The target was TsaE, a bacterial protein of tRNA threonylcarbamoyladenosine biosynthesis: MVKMSWEVEMRSESETKELASGLAQKLSGGEVICLFGELGSGKTTFVQGLAEGLGISVTVVSPTFTLVREYFGRLNLFHVDAYRLNGLSAEEIHRQIGLLDYMERNGVVVIEWADLIADALPKERLDIIFEHTENGRLIRFVPRSEFYEGLVDALFRKGDE

The starting design was a 63-residue minibinder: MEELLEAGLGYVDLMRDKYAGREIVAPMEYDPDENALTVYVWFADVPNRDPINTLRIVKPREQ

Folding the sequences together gives this model.
């Protein structure tokens, strides 16, 4: 059940990373974040910002050829690229990339090209949709549960940081 | 409507903290067709036709 969605314009990669870093600081582990949008729309930049916000010092690159990359920071980040999983059943996807295993108490799962594996996604998740605009990027946050509604609300309201 | 307004005001507070030391102007525009509130942010001391930040909050109507 989605009460609100939040749309924000980003005019630079730096702004996209800053927003993602802010979200990362509010994560507690066990989150599933699904990224939607065309190539070059800002998805990997967003993941880089999440990694920075988690204190991950290694450069994050898209795992297109390896399916999943693991990074270790304040929380473990499991970066999934679903591009090559198109056409597999939900059972096959769970077997190959072990999404349930990655949803550990200290782990955050981030899935690029999540629309290609929609049947395998958990119902409770955060969807983030990236679109090109004339002036930059539009990023839309669509929380898919009360938990994620609170998470996104905290991102766009003044809090204790 | 109340939830949208509270969310918009919370964003304005966040923007005031982000740009502490600068006065901002944050008009809001409500779209009744989409049930959406748009918050535009400008620096008050720099008249600019484009806002420095724009946030749109959408509360889907029950079908």
């Amino acid at each position: 059940m989605v009460k609100m969605s939040w749309e924000v314009e980003m005019r630079s990669e730096s702004e996209t990373k800053e927003l993602a870093s802010g979200l990362a600081q509010k994560l507690s582990g066990g989150e599933v974040i699904c990224l939607f949008g065309e190539l070059g729309s800002g998805k990997t930049t967003f993941v880089q910002g999440l990694a920075e916000g988690l204190g991950i010092s290694v450069t994050v690159v898209s795992p297109t050829f390896t399916l999943v990359r693991e990074y270790f920071g304040r929380l473990n980040l499991f970066h999934v690229d679903a591009y090559r999983l198109n056409g597999l059943s939900a059972e096959e996807i769970h077997r190959q990339i072990g999404l349930l295993d990655y949803m550990e108490r200290n782990g955050v799962v981030v899935i690029e090209w999540a629309d290609l594996i929609a049947d395998a996604l958990p119902k409770e998740r955060l969807d983030i949709i990236f679109e090109h605009t004339e002036n930059g990027r539009l990023i839309r946050f669509v929380p898919r549960s009360e938990f994620y509604e609170g998470l996104v609300d905290a991102l766009f309201r003044k809090g204790d940081e | 409507m109340e939830e949208l307004l509270e969310a918009g005001l919370g964003y304005v507070d966040l923007m005031r903290d982000k740009y502490a030391g600068r006065e901002i102007v944050a008009p809001m525009e409500y779209d009744p067709d989409e049930n959406a509130l748009t918050v535009y942010v400008w620096f008050a001391d720099v008249p600019n036709r484009d806002p420095i930040n724009t946030l749109r909050i959408v509360k889907p109507r029950e079908q």

The site joined the two ends of the TsaE chain. The binder's third strand paired with the target's N-terminal strand at Ser5 and Glu7, while its first helix lay against target Met4, Trp6 and the C-terminal stretch from Phe156 to Lys158. All structures and binding outcomes here were computed, with no measured affinities behind them. Each variant was made from, and compared with, the best design so far, called the parent.

The first variant combined p.Ala7Ile and p.Leu14Ile in the binder's helix, where Ala7 had rested on target Trp6 and Leu14 on Phe156, Arg157 and Lys158. Predicted binding was reduced, and no reliable complex emerged. Side chains branched at the beta carbon may have suited this helical face poorly.

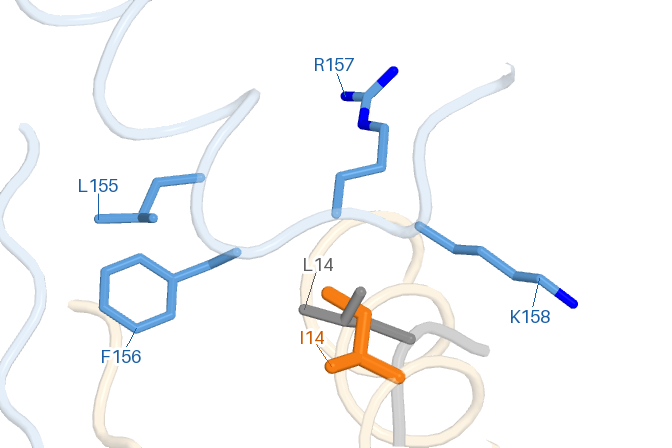
The p.Leu14Ile replacement, with the old side chain in gray, the new one in orange and target Leu155 to Lys158 in blue. Only one of the repeated predictions is pictured each time, with dashes for its possible hydrogen bonds; some don't hold up in repeat predictions, and the text doesn't count them.

In the binder's strand, p.Lys59Arg altered a residue lying against target Met4. Predicted binding was essentially unchanged, and the parent was retained. Arginine kept the contact, probably because both side chains offer a long aliphatic stem.

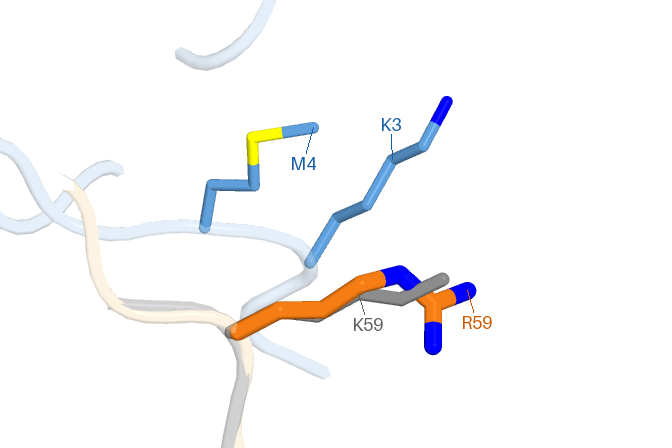
The p.Lys59Arg replacement beside target Lys3 and Met4.

The helix replacements p.Gly10Met and p.Leu14Val both faced target Phe156 to Lys158, which Gly10 had grazed and Leu14 had covered. This variant was less likely to bind, by the model. Its placement became uncertain; methionine may have crowded the target, or valine fallen short of it.

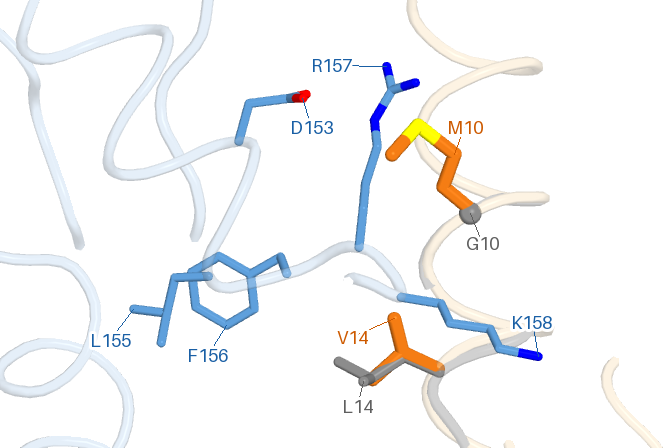
The p.Gly10Met and p.Leu14Val replacements, overlaid on the parent's pose, near target Asp153 and Leu155 to Lys158.

Next, p.Ala7Tyr was joined by p.Leu55Arg in the strand. Both original residues had touched target Trp6, and Leu55 also met Phe156. The result was a predicted loss, with no dependable binding mode. A charge among aromatic rings and extra bulk on the helix were both plausible causes.

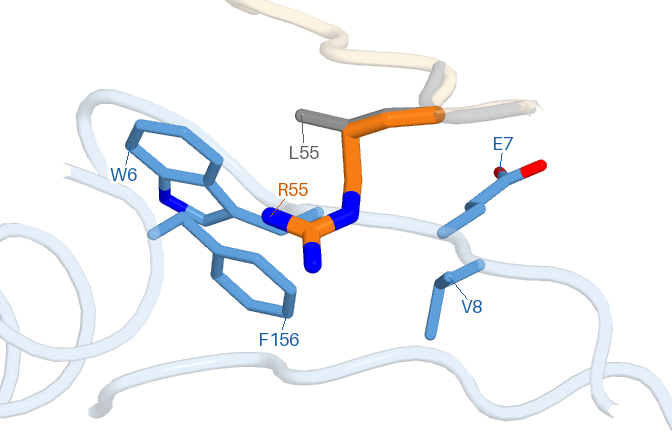
The p.Leu55Arg replacement, overlaid on the parent's pose, among target Trp6, Val8 and Phe156.

The replacement p.Glu3Arg reversed the charge of a helix residue that had leaned on target Met4. Predicted binding was greatly improved, and this variant became the parent. Arg3 still met Met4 and added a salt bridge to target Glu149, suggesting that a positive charge complemented this spot. Elsewhere, binder Tyr11 gained a backbone hydrogen bond with target Phe156 and binder Pro60 reached Val2, while binder Asp13 left Lys158.

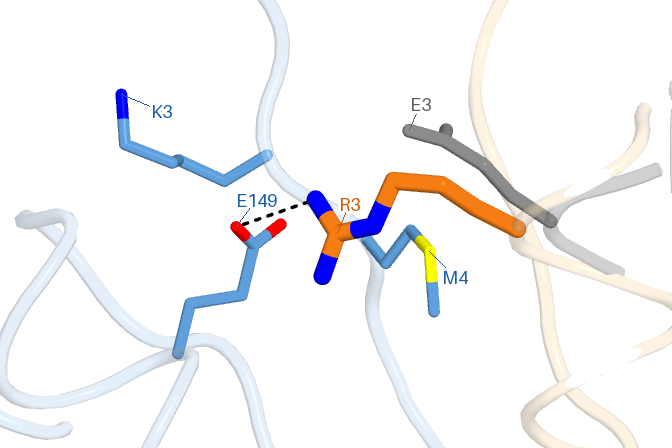
The p.Glu3Arg replacement with target Lys3, Met4 and Glu149.

Two strand positions changed in p.Ile52Gln and p.Leu55Asn. The Ile52 backbone had hydrogen-bonded to target Arg11, and Leu55 sat against Trp6, Val8 and Phe156. A large predicted loss followed, and the binder could not be placed reliably. A polar amide probably matched that hydrophobic cluster badly, although the two effects were not separated.

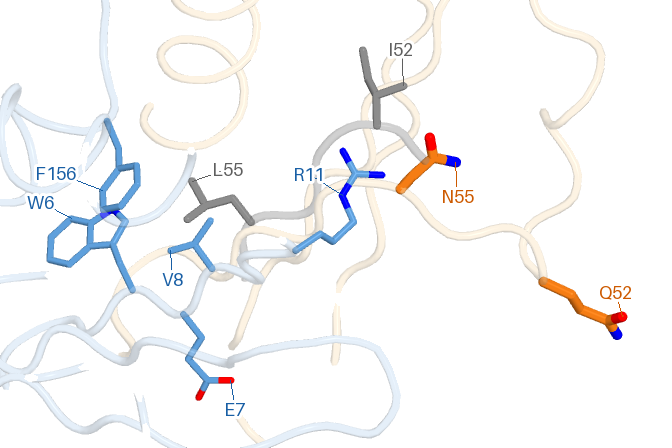
The p.Ile52Gln and p.Leu55Asn replacements, overlaid on the parent's pose, with target Trp6, Val8, Arg11 and Phe156.

Another variant paired p.Leu14Ala, at the helix contact with target Phe156 to Lys158, with p.Glu62Val, in a loop that had brushed target Met1 and Val2. The modelled interface deteriorated. Ala14 reached Arg157 and Lys158 but not Phe156, and Val62 made no lasting contact. Binder Tyr11 lost its hydrogen bond to Phe156, though the backbone of binder Glu6 gained one to Arg157. Poorer coverage of Phe156 was the likely cost.

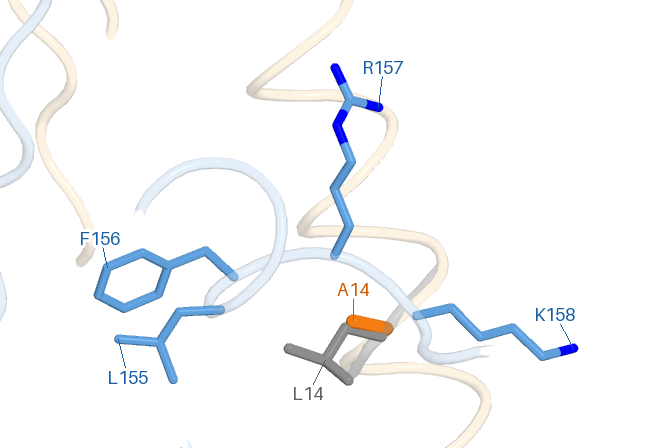
The p.Leu14Ala replacement opposite target Leu155 to Lys158.

The single replacement p.Ala7Lys lengthened a residue that, in this parent, only skimmed target Met4, Asp153, Phe156 and Arg157. It was predicted to be damaging. Lys7 touched Met4 and Trp6 and formed a salt bridge with Asp153, but lay near the like charge of Arg157. Binder Arg3 lost both Met4 and Glu149, and Pro60 lost target Val2, so the new contacts apparently displaced more useful ones.

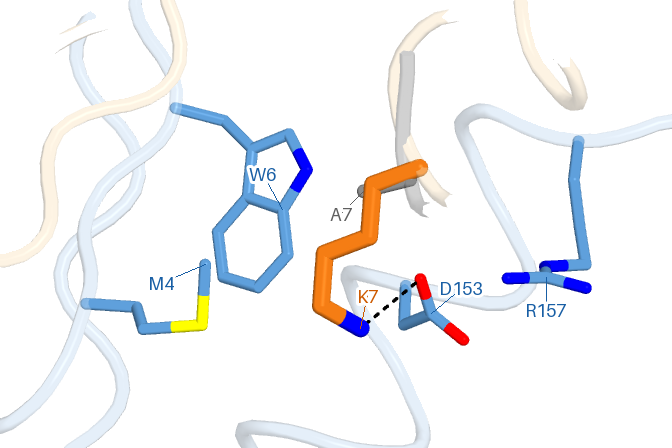
The p.Ala7Lys replacement among target Met4, Trp6, Asp153 and Arg157.

With p.Arg56His, the change fell on a strand residue that had held target Glu7 through backbone pairing, packing and a salt bridge. The variant was far less likely to bind, by the model, and had no convincing docked position. Histidine, shorter and mostly neutral, presumably could not engage the glutamate as arginine had.

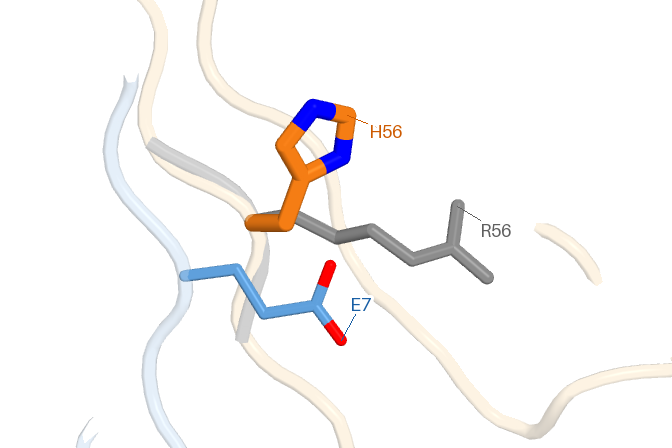
The p.Arg56His replacement, overlaid on the parent's pose, beside target Glu7.

The pair p.Glu6Asp and p.Lys59Ala altered a helix residue at the fringe of target Arg157 and a strand residue resting on Met4. It was predicted to be tolerated, but was not carried forward. Asp6 formed a salt bridge with Arg157, Ala59 nearly let go of Met4, and binder Pro60 settled against target Lys3 and Met4. Gains and losses may have cancelled.

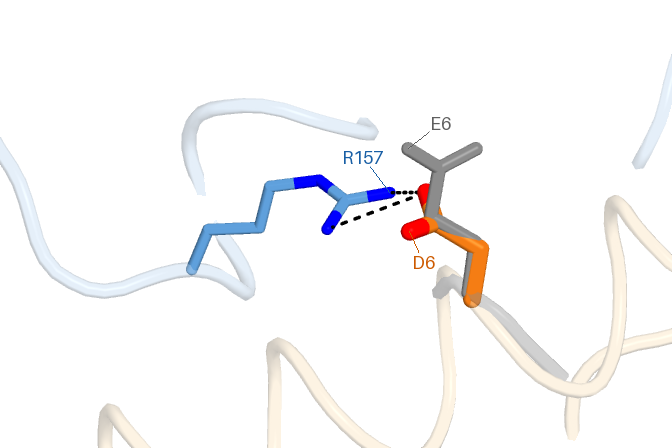
The p.Glu6Asp replacement beside target Arg157.

The replacements p.Ile52Asp and p.Val58Thr concerned strand residues whose backbones had hydrogen-bonded to target Arg11 and Ser5, respectively. Predicted binding was sharply reduced, leaving no well-defined complex. Backbone contacts alone did not explain this, though more polar side chains might have unsettled the strand.

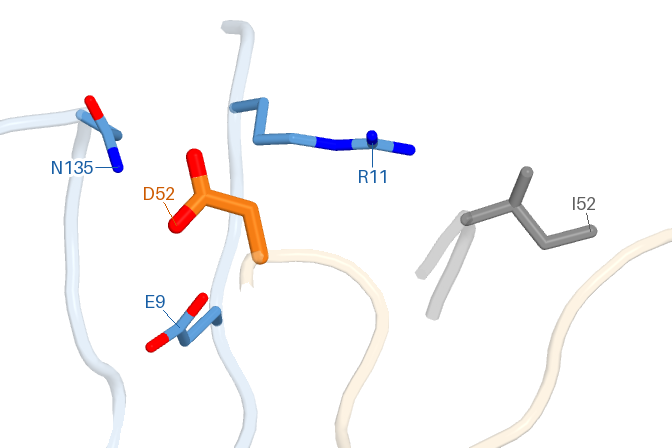
The p.Ile52Asp replacement, overlaid on the parent's pose, near target Glu9, Arg11 and Asn135.

Then p.Gly10Lys was combined with p.Ile57Trp. Gly10 had lightly touched target Phe156 to Lys158, and Ile57 had pressed on Trp6 from the strand. The pair was predicted to be severely damaging, and the binder's position was unresolved. Either larger side chain could have overfilled the space between the proteins.

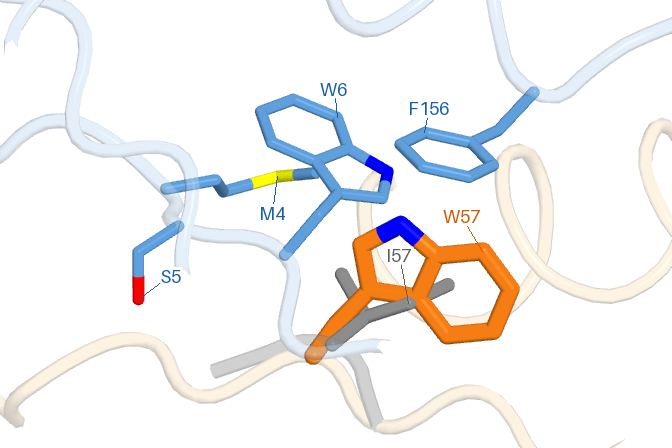
The p.Ile57Trp replacement, overlaid on the parent's pose, with target Met4, Trp6 and Phe156.

On its own, p.Leu55Val shortened the side chain lodged against target Trp6, Val8 and Phe156. Predicted binding was reduced. Val55 kept Trp6 and Val8 but missed Phe156; binder Tyr11 lost its hydrogen bond to Phe156, and binder Lys18 its salt bridge to Glu18. New helix contacts with target Trp6 and Lys158 did not compensate, implying that leucine's reach mattered as well as its hydrophobicity.

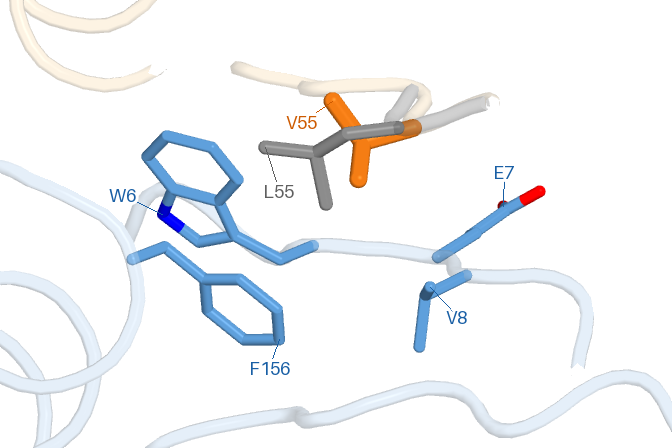
The p.Leu55Val replacement among target Trp6, Val8 and Phe156.

The following variant carried p.Tyr11Phe and p.Asn53Val. Tyr11 had met target Phe156 through packing and a backbone hydrogen bond, whereas Asn53, in the strand, had no stable target partner. The modelled interface improved, and both replacements entered the parent. Phe11 preserved both interactions, Val53 grazed target Val8, and binder Glu62 reached Val2. The hydroxyl seemed dispensable, and valine may have favored the strand conformation, but neither change could be credited alone.

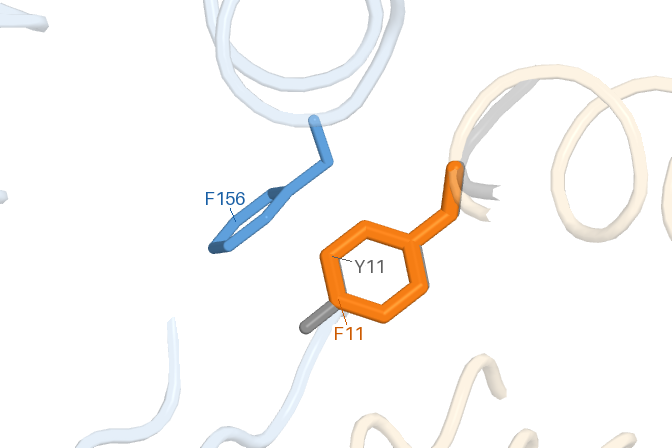
The p.Tyr11Phe replacement against target Phe156.

The replacement p.Glu6Asp returned, now with p.Val46Asp. Glu6 had scarcely reached target Arg157, and Val46 lay in a loop without steady target contact. A predicted gain made this the new parent. Asp6 again formed a salt bridge with Arg157, while Asp46 found no target partner. Since the same bridge had brought no net gain alongside p.Lys59Ala, its share of the benefit remained uncertain.

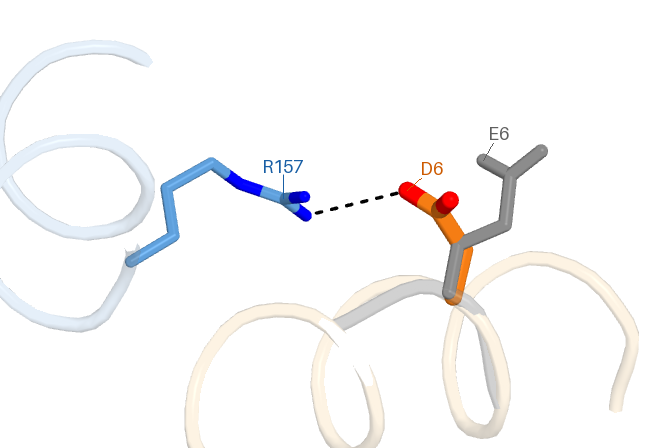
The p.Glu6Asp replacement and target Arg157.

In p.Leu14Glu with p.Val58Phe, the affected residues had covered target Phe156 to Lys158 and paired with Ser5, respectively. The predicted loss was large, and no trustworthy arrangement was found. Glutamate may have spoiled the helix's nonpolar packing, or the aromatic ring hindered strand pairing.

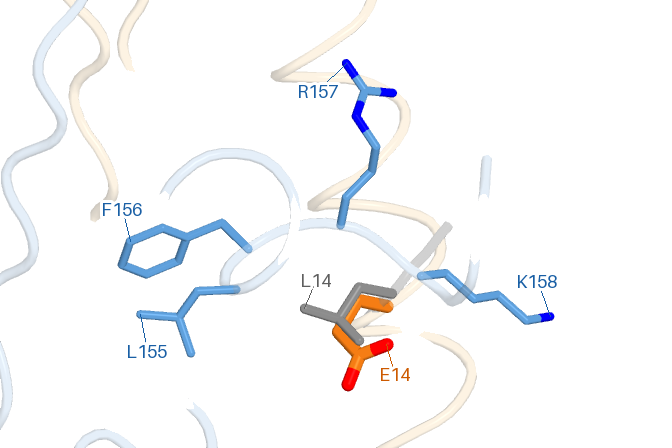
The p.Leu14Glu replacement facing target Leu155 to Lys158.

The replacement p.Val58Ile added one carbon to the residue whose backbone paired with target Ser5. Predicted binding stayed about the same, and the parent stood. Ile58 kept the hydrogen bond and also touched target Glu7. A nonpolar, beta-branched side chain appeared sufficient here.

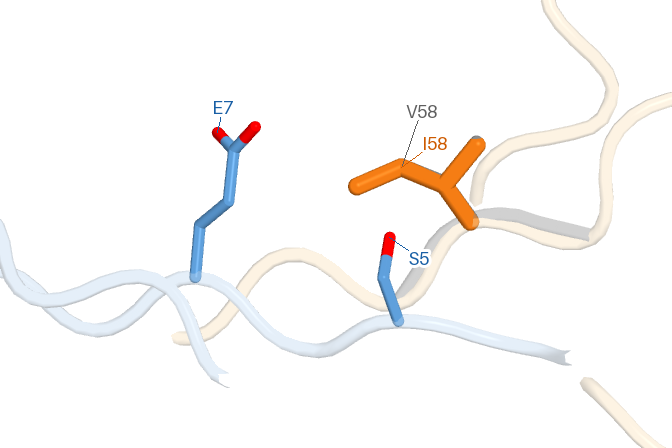
The p.Val58Ile replacement beside target Ser5 and Glu7.

The helix next received p.Ala7Leu and p.Phe11Ile. Ala7 had lain just within reach of target Met4, Asp153, Phe156 and Arg157, and Phe11 had engaged Phe156. The modelled interface deteriorated markedly. The binder adopted a different pose, in which neither new residue held a target contact. Crowding at position 7 or removal of the ring at 11 could have dislodged the helix.

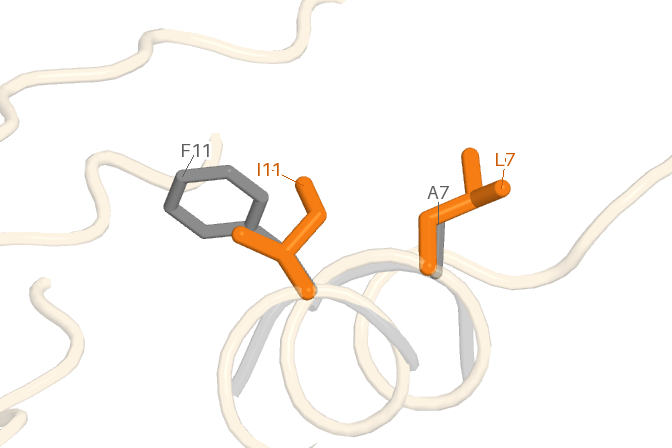
The p.Ala7Leu and p.Phe11Ile replacements, with the parent overlaid on the new pose and no target residue near enough to draw.

With p.Arg3Glu, the starting residue replaced the arginine that had contacted target Met4 and Glu149. Predicted binding was greatly reduced. Glu3 only brushed Met4 and Arg157, and the Glu149 bridge vanished. Binder Asp6 also lost its salt bridge, Phe11 its hydrogen bond and Leu55 its contact with target Val8, despite new helix contacts with Trp6 and Lys158. Together with the earlier, opposite replacement, this suggested that Arg3 helped to position the whole helix.

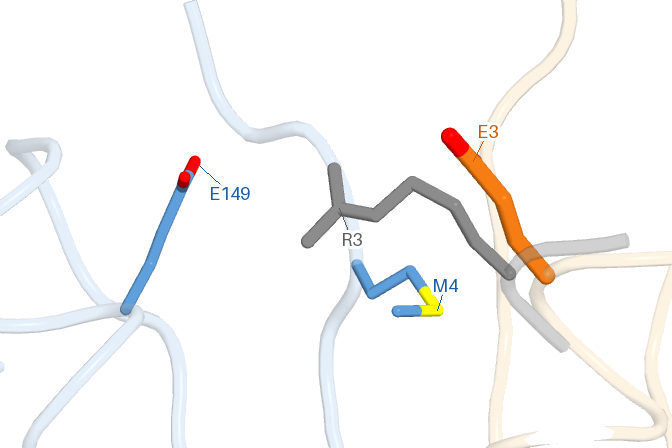
The p.Arg3Glu replacement with target Met4 and Glu149.

The best design carried p.Glu3Arg, p.Glu6Asp, p.Tyr11Phe, p.Val46Asp and p.Asn53Val, and by the model was far more likely to bind than the start: MERLLDAGLGFVDLMRDKYAGREIVAPMEYDPDENALTVYVWFADDPNRDPIVTLRIVKPREQ

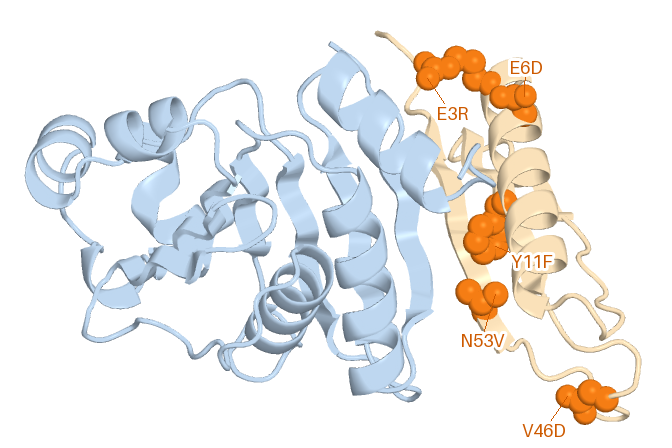
The final complex, with TsaE in pale blue, the binder in pale orange and side chains differing from the start as orange spheres.

The predictions favored a binder that paired a strand with TsaE at Ser5, Glu7 and Glu9 and covered Trp6, Val8 and Phe156 with well-fitted nonpolar groups. On the binder's strand, this meant leucine at 55, arginine at 56 facing target Glu7, isoleucine at 57, and valine or isoleucine at 58; position 59 was more permissive. On its helix, the clearest preference was for arginine at 3, opposite target Glu149. Paired replacements gave less direct support to an aromatic ring at 11, leucine at 14, and aspartate at 6 facing target Arg157.

The models argued against glutamate at binder position 3, histidine at 56, and a shorter or polar residue at 14 or 55. Variants that enlarged Ala7, Gly10 or Ile57, or made Ile52 polar, also fared poorly, although among these four only position 7 was changed alone.